Student: How does a binder hold on to a helical surface where acidic, basic and greasy side chains lie close together? The target is a DUF721 domain-containing protein from a Saprospiraceae bacterium, and the binder is a nanobody.

Target sequence: MIRKHNDQPLKEILQEWIKSRKMENRLNLSRIREVWSEEMGTSINQYTREMKIIRRKLFIAIDSAPLREELHLNRDKIRVRMNAALGEEYLEEVVVRG

Starting nanobody: QVQLQESGGGLVQAGGSLRLSCAASGNIRSSDSMGWYRQAPGKEREFVASIDSDGSTNYADSVKGRFTISRDNAKNTVYLQMNSLKPEDTAVYYCAVGRNILALRYGDAHYWGQGTQVTVSS

This is the structural model for those sequences.
């Protein structure tokens, strides 16, 4: 049995594509969180409330206005560093918000 | 496994200049940042300046325009040129190495030096 035959092959292909994209998102976010925790130090990590990836954009919620501004100014460095950690140009943008 | 050796401290009159050096031995990463902190008697250690591997710098407001940080990546050495020194600059100056320039700004260094005394007389 090499593959299952059924009357809805497009639905199965679409469902597997969606599952693959969700798994990729989770794996990439997990790696990014690991790098962030290791490299940003205790102070920046204690103000980091949330990280999520939506449509290849990394959103970082920072609970400190001065730190938000500094991270925003460095958002391209963050993007480059995280893409290097993922081994591909996955992130298109880094967004630092409150 | 990384040792930081500061040099260049000493006594100087107000208005004078001093140049600190810090050589890192051992396995620092090419992407690591280097920087300087200082601690006056009875005070907490405070950030002075940091420099990333690409030459980007950050300075404390109290030293901006008077101090210049630089590095020699081939020698894993960071320098702090201190001009227009004031008695308030009197402190033990510590070399630091961290994973990035922002971590160093917020006091999160992986390695610290033993410090060098800078004394500015009035």
């Amino acid at each position: 049995m090499i593959r299952k035959h059924n009357d809805q092959p497009l639905k199965e292909i679409l469902q597997e594509w969606i599952k693959s994209r969700k798994m990729e998102n989770r794996l990439n976010l997990s790696r990014i969180r690991e790098v962030w925790s290791e490299e940003m130090g205790t102070s920046i990590n204690q103000y980091t409330r949330e990280m999520k990836i939506i449509r290849r954009k990394l959103f970082i919620a920072i609970d400190s206005a001065p730190l938000r501004e500094e991270l925003h100014l460095n958002r391209d460095k963050i993007r480059v560093r995280m893409n290097a950690a993922l081994g591909e140009e996955y992130l298109e943008e880094v967004v630092v918000r409150g | 496994q990384v040792q930081l050796q500061e040099s260049g401290g000493g006594l100087v009159q107000a208005g004078g200049s001093l140049r600190l050096s810090c050589a890192a031995s051992g396995n620092i990463r090419s992407s690591d940042s280097m920087g300087w902190y200082r601690q006056a008697p009875g005070k907490e250690r405070e950030f002075v300046a940091s420099i990333d591997s690409d030459g980007s710098t950050n300075y404390a407001d109290s030293v901006k325009g008077r101090f210049t940080i630089s590095r020699d990546n081939a020698k894993n050495t960071v320098y702090l040129q201190m001009n227009s020194l004031k008695p308030e600059d009197t402190a033990v100056y510590y070399c630091a190495v961290g994973r990035n320039i922002l971590a160093l700004r917020y006091g999160d260094a992986h390695y610290w030096g033993q410090g060098t005394q800078v004394t500015v007389s009035s």

Tutor: It has to cover the greasy parts without stranding the charges away from water. All structures and binding changes here are computed predictions, not observations. Numbering runs sequentially along each chain rather than by an antibody scheme. Every replacement is made in the binder's parent sequence, meaning the best design so far.

Student: In CDR2, Ser56 hydrogen-bonds to target Lys77, and in CDR3, Leu102 rests against target Asn74. Could Ser56Gly with Leu102Asn cost the binder some grip?

Tutor: Yes, the predicted grip loosens, and no reliable pose emerges. Losing a hydroxyl or a greasy side chain could each be responsible.

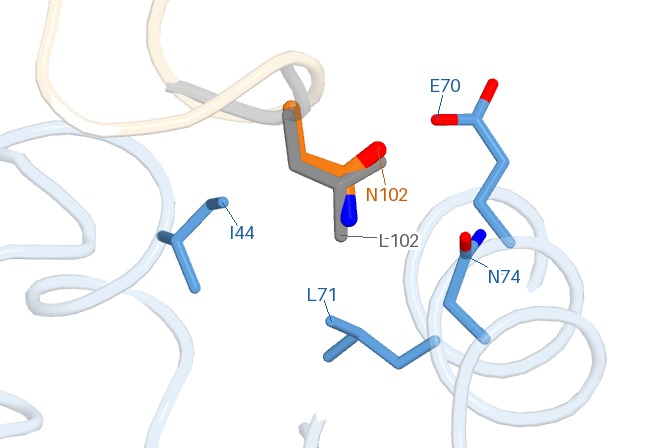
Leu102Asn laid onto the parent's pose near Ile44, Glu70, Leu71 and Asn74, with the old side chain gray, the new one orange and target residues blue. In every panel, a dashed line is a polar contact in that particular model; a bond that most other predictions lack is treated as absent in the text.

Student: Arg105 in CDR3 only grazes target Glu70. Is Arg105Pro worth pursuing?

Tutor: No, it is predicted to bind worse, with an uncertain placement. So faint a contact explains little, but proline may bend the loop unsuitably.

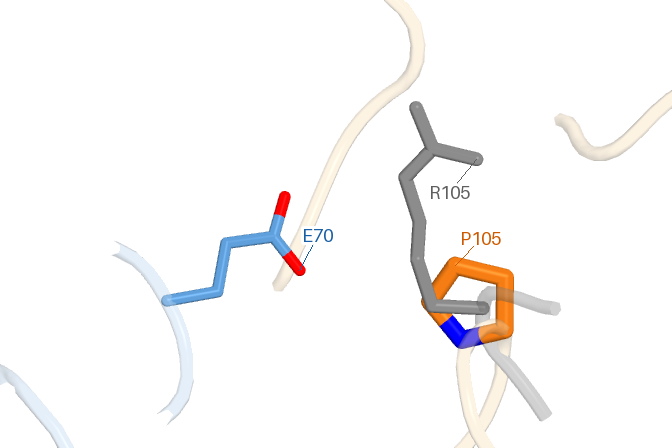
Arg105Pro laid onto the parent's pose beside target Glu70.

Student: Also in CDR3, Ala103 touches target Met40. Tyr106 lies against target Ser43, Ile44 and Leu67, hydrogen-bonding to Ser43 and Glu70. Does Ala103Trp with Tyr106Val make the binder stickier?

Tutor: No, less sticky in the model, which cannot place it confidently. Tryptophan may crowd Met40, while valine lacks tyrosine's reach.

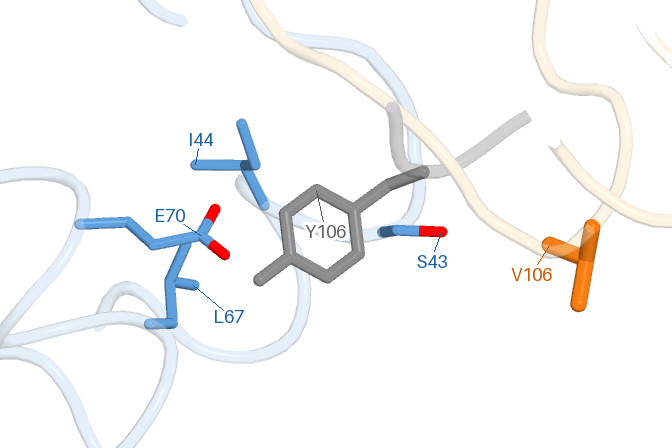
Tyr106Val laid onto the parent's pose near target Ser43, Ile44, Leu67 and Glu70.

Student: Asp52 in CDR2 forms a salt bridge with target Lys77. What is the binding consequence of Asp52Trp?

Tutor: Reduced predicted binding, without a dependable pose. A bulky neutral ring probably cannot stand in for the carboxylate that pairs with the lysine.

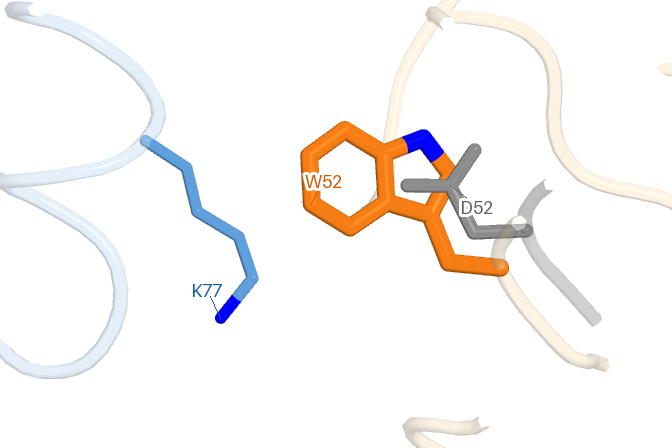
Asp52Trp beside target Lys77.

Student: In CDR3, Arg99 leans on target Glu39, Asn100 hydrogen-bonds to that residue's backbone, and Ala103 meets Met40. Should Arg99Asp, Asn100Asp and Ala103Asn go into affinity maturation?

Tutor: No, together they seem to undermine predicted binding, and the pose is unresolved. The new acids may repel Glu39, though no replacement is tested separately.

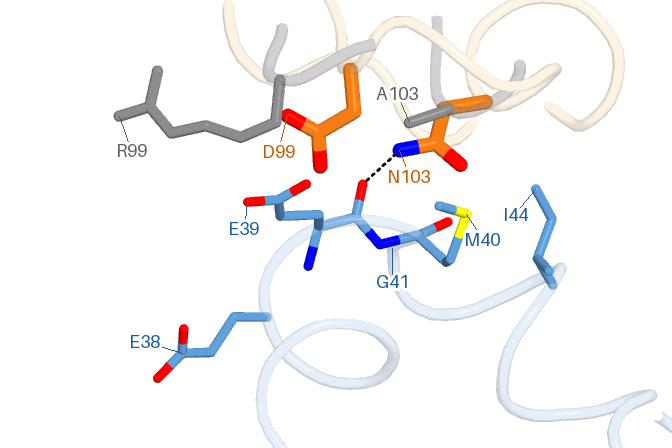
Ala103Asn and Arg99Asp near target Glu38, Glu39, Met40 and Ile44.

Student: Leu102 and Ala103 contact target Asn74 and Met40, respectively. Could Leu102Val with Ala103Pro weaken the hold?

Tutor: Yes, the modelled hold weakens, with no convincing arrangement. Valine is shorter and proline restricts the backbone, so the loop may fit less closely.

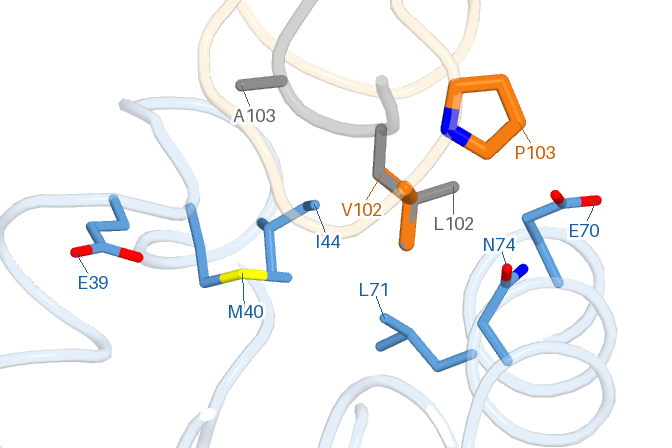
Leu102Val and Ala103Pro near target Met40, Ile44, Leu71 and Asn74.

Student: Asp108 in CDR3 sits on target Gly41 and Thr42 and hydrogen-bonds to Thr42 and Ser43. His110 brushes target Glu38. Is Asp108Val with His110Tyr worth pursuing?

Tutor: No, it is expected to bind worse, and its position is unclear. Valine's side chain cannot make aspartate's hydrogen bonds, which is one plausible cause.

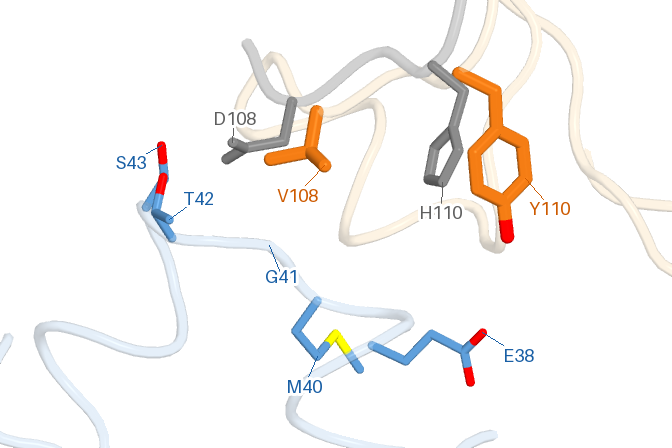
Asp108Val and His110Tyr near target Glu38, Gly41, Thr42 and Ser43.

Student: Asn58 in CDR2 has no steady contact with the target. Does Asn58Leu make the binder stickier?

Tutor: Yes, stickier by prediction, so Leu58 enters the parent sequence. It only skims target Asn74, while the binder's Ser56 and Asn100 lose their hydrogen bonds to Lys77 and the Glu39 backbone. These contacts do not explain the gain.

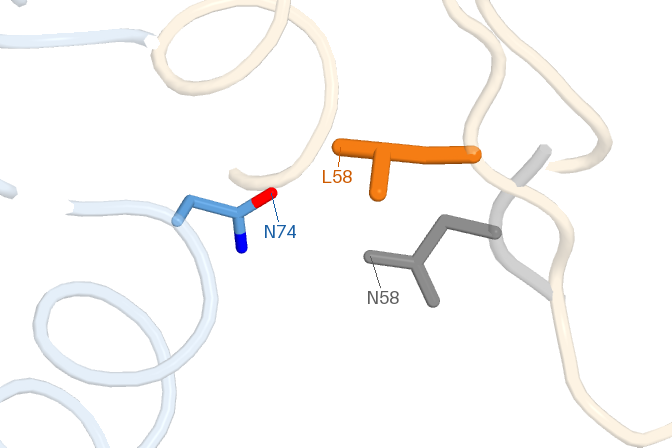
Asn58Leu beside target Asn74.

Student: Asp108 still hydrogen-bonds to target Ser43 and the backbone of Thr42 and Ser43. What follows from Asp108Asn?

Tutor: Reduced binding in the model. Asn108 touches Gly41 but loses those bonds. In this parent, a carboxylate probably suits the backbone NH groups at the start of the target helix better than an amide does.

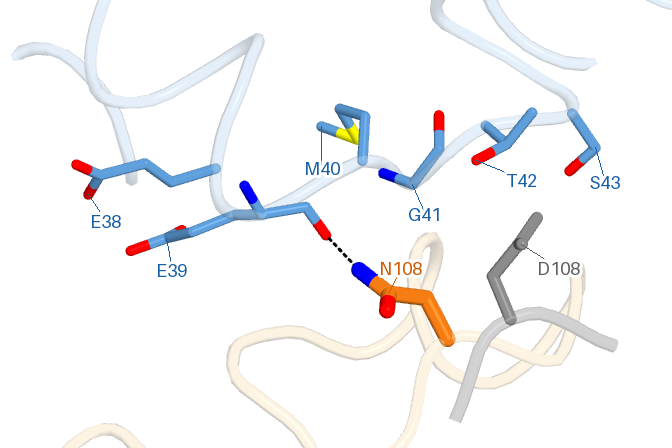
Asp108Asn near target Gly41, Thr42 and Ser43.

Student: Ser31 in CDR1 has no lasting contact, Leu58 skims target Asn74, and Asp108 holds Thr42 and Ser43. Should Ser31Ile, Leu58Asn and Asp108Asn go forward?

Tutor: No, they seem to undermine predicted binding severely, leaving no trustworthy pose. The variant undoes the Leu58 gain and repeats the Asp108 loss, and Ile31's share is unknown.

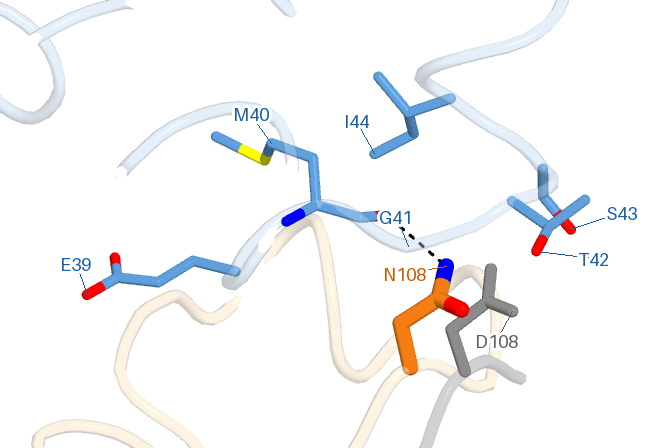
Asp108Asn near target Met40, Gly41, Thr42 and Ser43.

Student: Could Ser31Thr alone, at that same unengaged position, cost some grip?

Tutor: No, the predicted grip stays about as before, and the parent keeps serine. Thr31 just reaches target Glu39, apparently too lightly to matter.

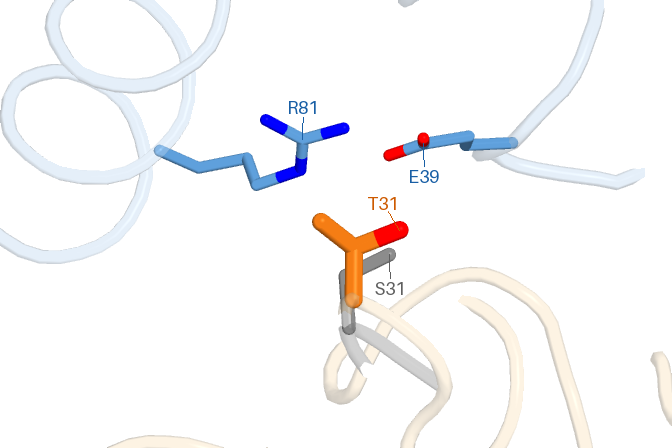
Ser31Thr near target Glu39 and Arg81.

Student: Neither Ser31 nor CDR3's Ile101 engages the target steadily, while Leu102 now rests on target Met40 and Asn74. Is Ser31Asp with Ile101Lys and Leu102Ile worth pursuing?

Tutor: Yes, it is predicted to bind far better, and it becomes the parent sequence. Lys101 hydrogen-bonds to target Asn74, despite lying near the like-charged Lys77. Ile102 fits against target Glu70, Leu71 and Asn74, while Asp31 finds no steady partner. The binder's Ser56 and Asn100 regain their hydrogen bonds, though Tyr106 loses its bond to Glu70 and Asp108 those to Ser43. A better seated CDR3 may explain the gain, but the credit belongs to the set.

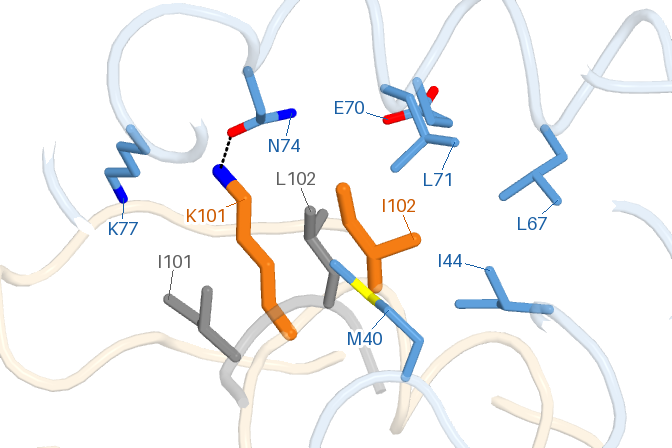
Leu102Ile and Ile101Lys near target Glu70, Leu71, Asn74 and Lys77.

Student: Now Leu58 contacts target Glu70, Arg99 contacts Glu39, and Tyr106 covers Ser43, Ile44 and Leu67. Does Leu58His with Arg99Asn and Tyr106Met make it stickier?

Tutor: No, far less sticky by prediction, with no settled pose. Several packing surfaces change at once, and flexible methionine may replace a flat ring poorly.

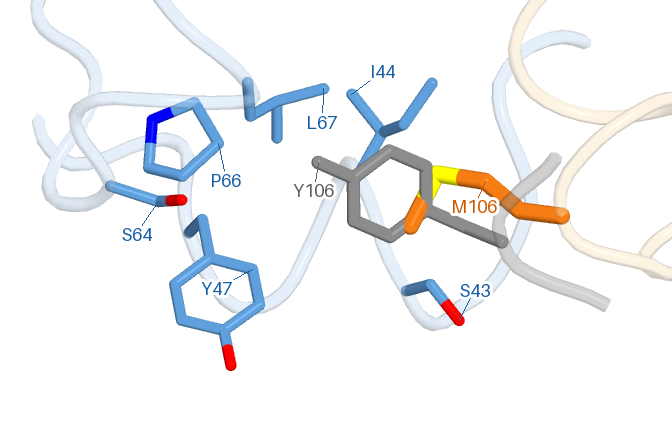
Tyr106Met near target Ser43, Ile44, Tyr47 and Leu67.

Student: Ser56 bonds to target Lys77, Asn100 bonds to the Glu39 backbone and touches Met40, and Ile102 meets Glu70, Leu71 and Asn74. How would you summarise Ser56Asn with Asn100Ser and Ile102Leu?

Tutor: Greatly reduced predicted binding, and the model cannot locate the binder reliably. The replacements look mild, but hydrogen bonds and close packing depend on length and branching, which may be the trouble.

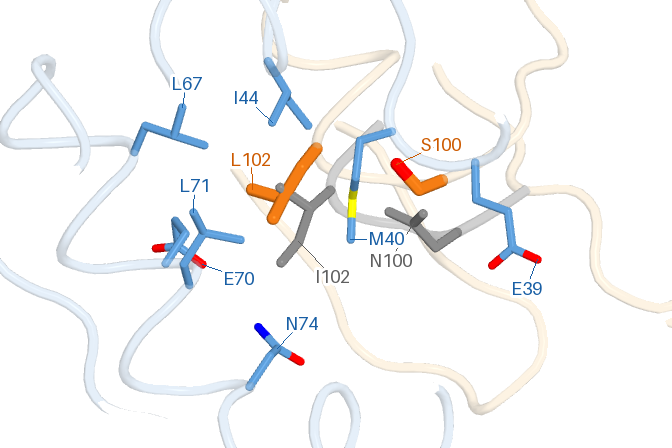
Ile102Leu and Asn100Ser near target Glu39, Met40, Glu70, Leu71 and Asn74.

Student: Asn100 has those same contacts, and Asp108 now touches target Gly41 and bonds to the Thr42 backbone. Should Asn100Phe with Asp108Asn go into affinity maturation?

Tutor: Yes, the pair seems to boost predicted binding, and both join the parent sequence. Phe100 nestles among target Met40, Asn74, Lys77, Ile78 and Arg81. Asn108 bonds to the backbone of target Glu38 and Glu39. The binder's Asp31 gains a salt bridge to Arg81, although its Asp54 and Ser56 release Lys77 and its Lys101 loses the bond to Asn74.

Student: Yet Asp108Asn alone lowers predicted binding in an earlier parent.

Tutor: It does. The ring may outweigh that cost by covering methionine, isoleucine and the greasy stems of the basic residues, or the new setting may suit asparagine. No variant separates these possibilities.

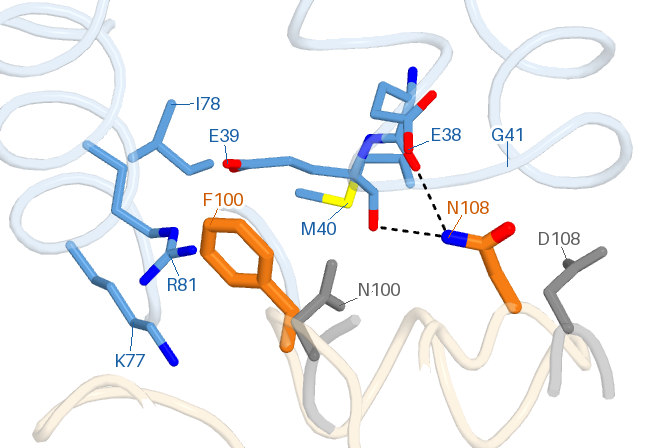
Asn100Phe and Asp108Asn near target Glu38, Glu39, Met40, Lys77, Ile78 and Arg81.

Student: Asp31 now engages target Lys77 and Arg81, Ile102 lies on Ile44, Leu67 and Glu70, and His110 hydrogen-bonds to Glu38. Could Asp31Tyr with Ile102Leu and His110Tyr cost some grip?

Tutor: Yes, the computed grip loosens greatly. Tyr31 has no steady partner, Leu102 trades target Ile44 for Leu71, and Tyr110 only brushes Glu38 and Glu39. The binder's Phe100 also leaves Ile78. Renewed bonds to Lys77 apparently cannot offset these losses.

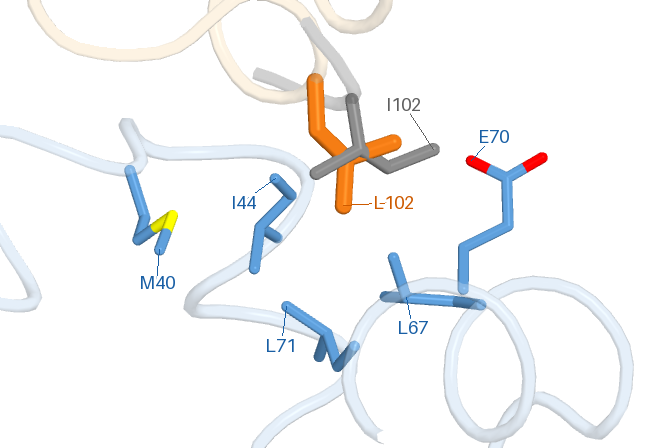
Ile102Leu near target Ile44, Leu67, Glu70 and Leu71.

Student: Tyr106 spans target Ser43, Ile44, Tyr47 and Leu67. Is Tyr106Lys worth pursuing?

Tutor: No, it is predicted to bind far worse. Lys106 keeps Ser43 and Ile44 but loses Tyr47 and Leu67, while salt bridges rearrange elsewhere. This single replacement suggests that the patch needs a broad ring, which a slim, charged chain cannot imitate.

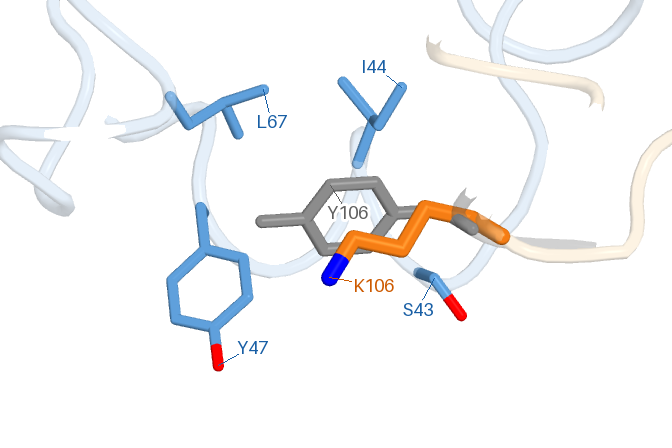
Tyr106Lys near target Ser43, Ile44, Tyr47 and Leu67.

Student: Asp31 pairs with target Arg81, Phe100 sits between Met40 and Ile78, and Lys101 now forms a salt bridge with Glu70. Does Asp31Ser with Phe100Asn and Lys101Ile make it stickier?

Tutor: No, less sticky in the model, and the pose shifts. Ser31 is unengaged, Asn100 returns to the Glu39 backbone and Met40, and Ile101 merely grazes Asn74. Giving up the ring and the charge pairs together probably explains the decline.

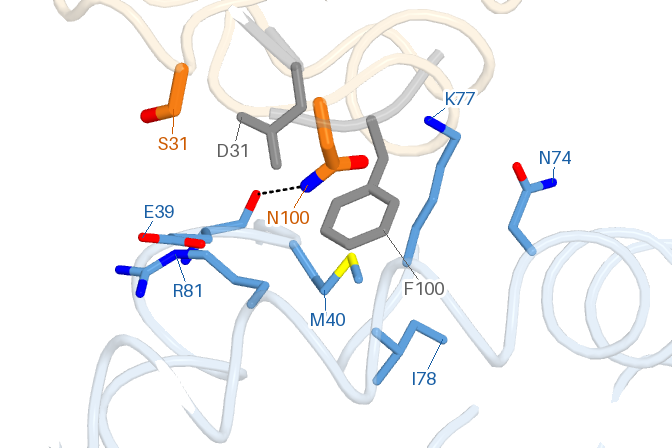
Phe100Asn and Asp31Ser near target Glu39, Met40, Lys77, Ile78 and Arg81.

Student: Asp32 in CDR1 lightly touches target Arg81, Asp52 pairs with Lys77, and Phe100 covers the patch around Ile78. What is the consequence of Asp32Ser with Asp52His and Phe100Leu?

Tutor: Greatly reduced predicted binding, with no credible pose. Removing acids near the target's basic residues and shrinking the ring could both contribute.

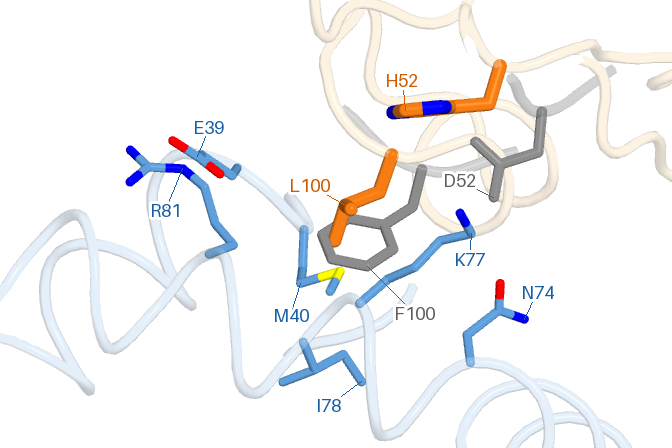
Phe100Leu and Asp52His near target Met40, Asn74, Lys77, Ile78 and Arg81.

Student: Which design comes out best overall?

Tutor: The one carrying Ser31Asp, Asn58Leu, Asn100Phe, Ile101Lys, Leu102Ile and Asp108Asn. It is predicted to bind far better than the start, with a confidently modelled interface.

Final nanobody: QVQLQESGGGLVQAGGSLRLSCAASGNIRSDDSMGWYRQAPGKEREFVASIDSDGSTLYADSVKGRFTISRDNAKNTVYLQMNSLKPEDTAVYYCAVGRFKIALRYGNAHYWGQGTQVTVSS

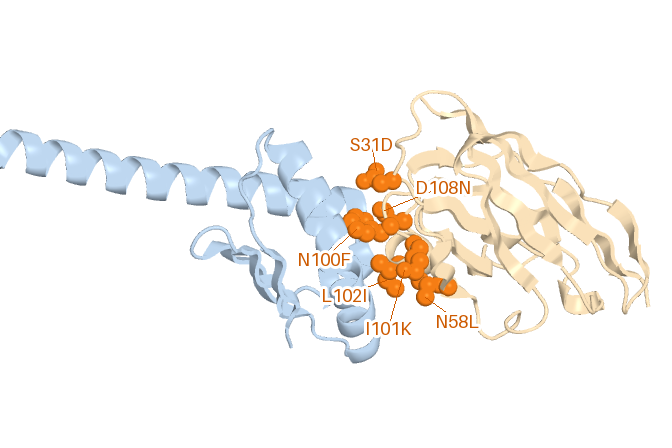
The final complex, with the target pale blue, the binder pale orange and side chains that differ from the start as orange spheres.

Student: So what does this target want from a binder?

Tutor: The predictions favor a greasy CDR3 core with matched charges around it. Binder Tyr106 supplies a ring for target Ile44, Tyr47 and Leu67, and Phe100 supplies another for Met40 and Ile78. Branched Ile102 and small Ala103 pack alongside them. Binder acids at 31 and 52 meet target Arg81 and Lys77, while Arg29, Lys101 and His110 meet Glu39, Glu70 and Glu38. Position 108 suits a backbone hydrogen-bonding partner, aspartate or asparagine depending on its neighbours. Leucine is favored at 58, for unclear reasons.

The predictions most directly disfavor lysine at 106, tryptophan at 52 and proline at 105. They also argue against shrinking the rings, enlarging Ala103 or placing acids beside target Glu39, though that evidence, like the support for Phe100 and Ile102, comes from combined replacements.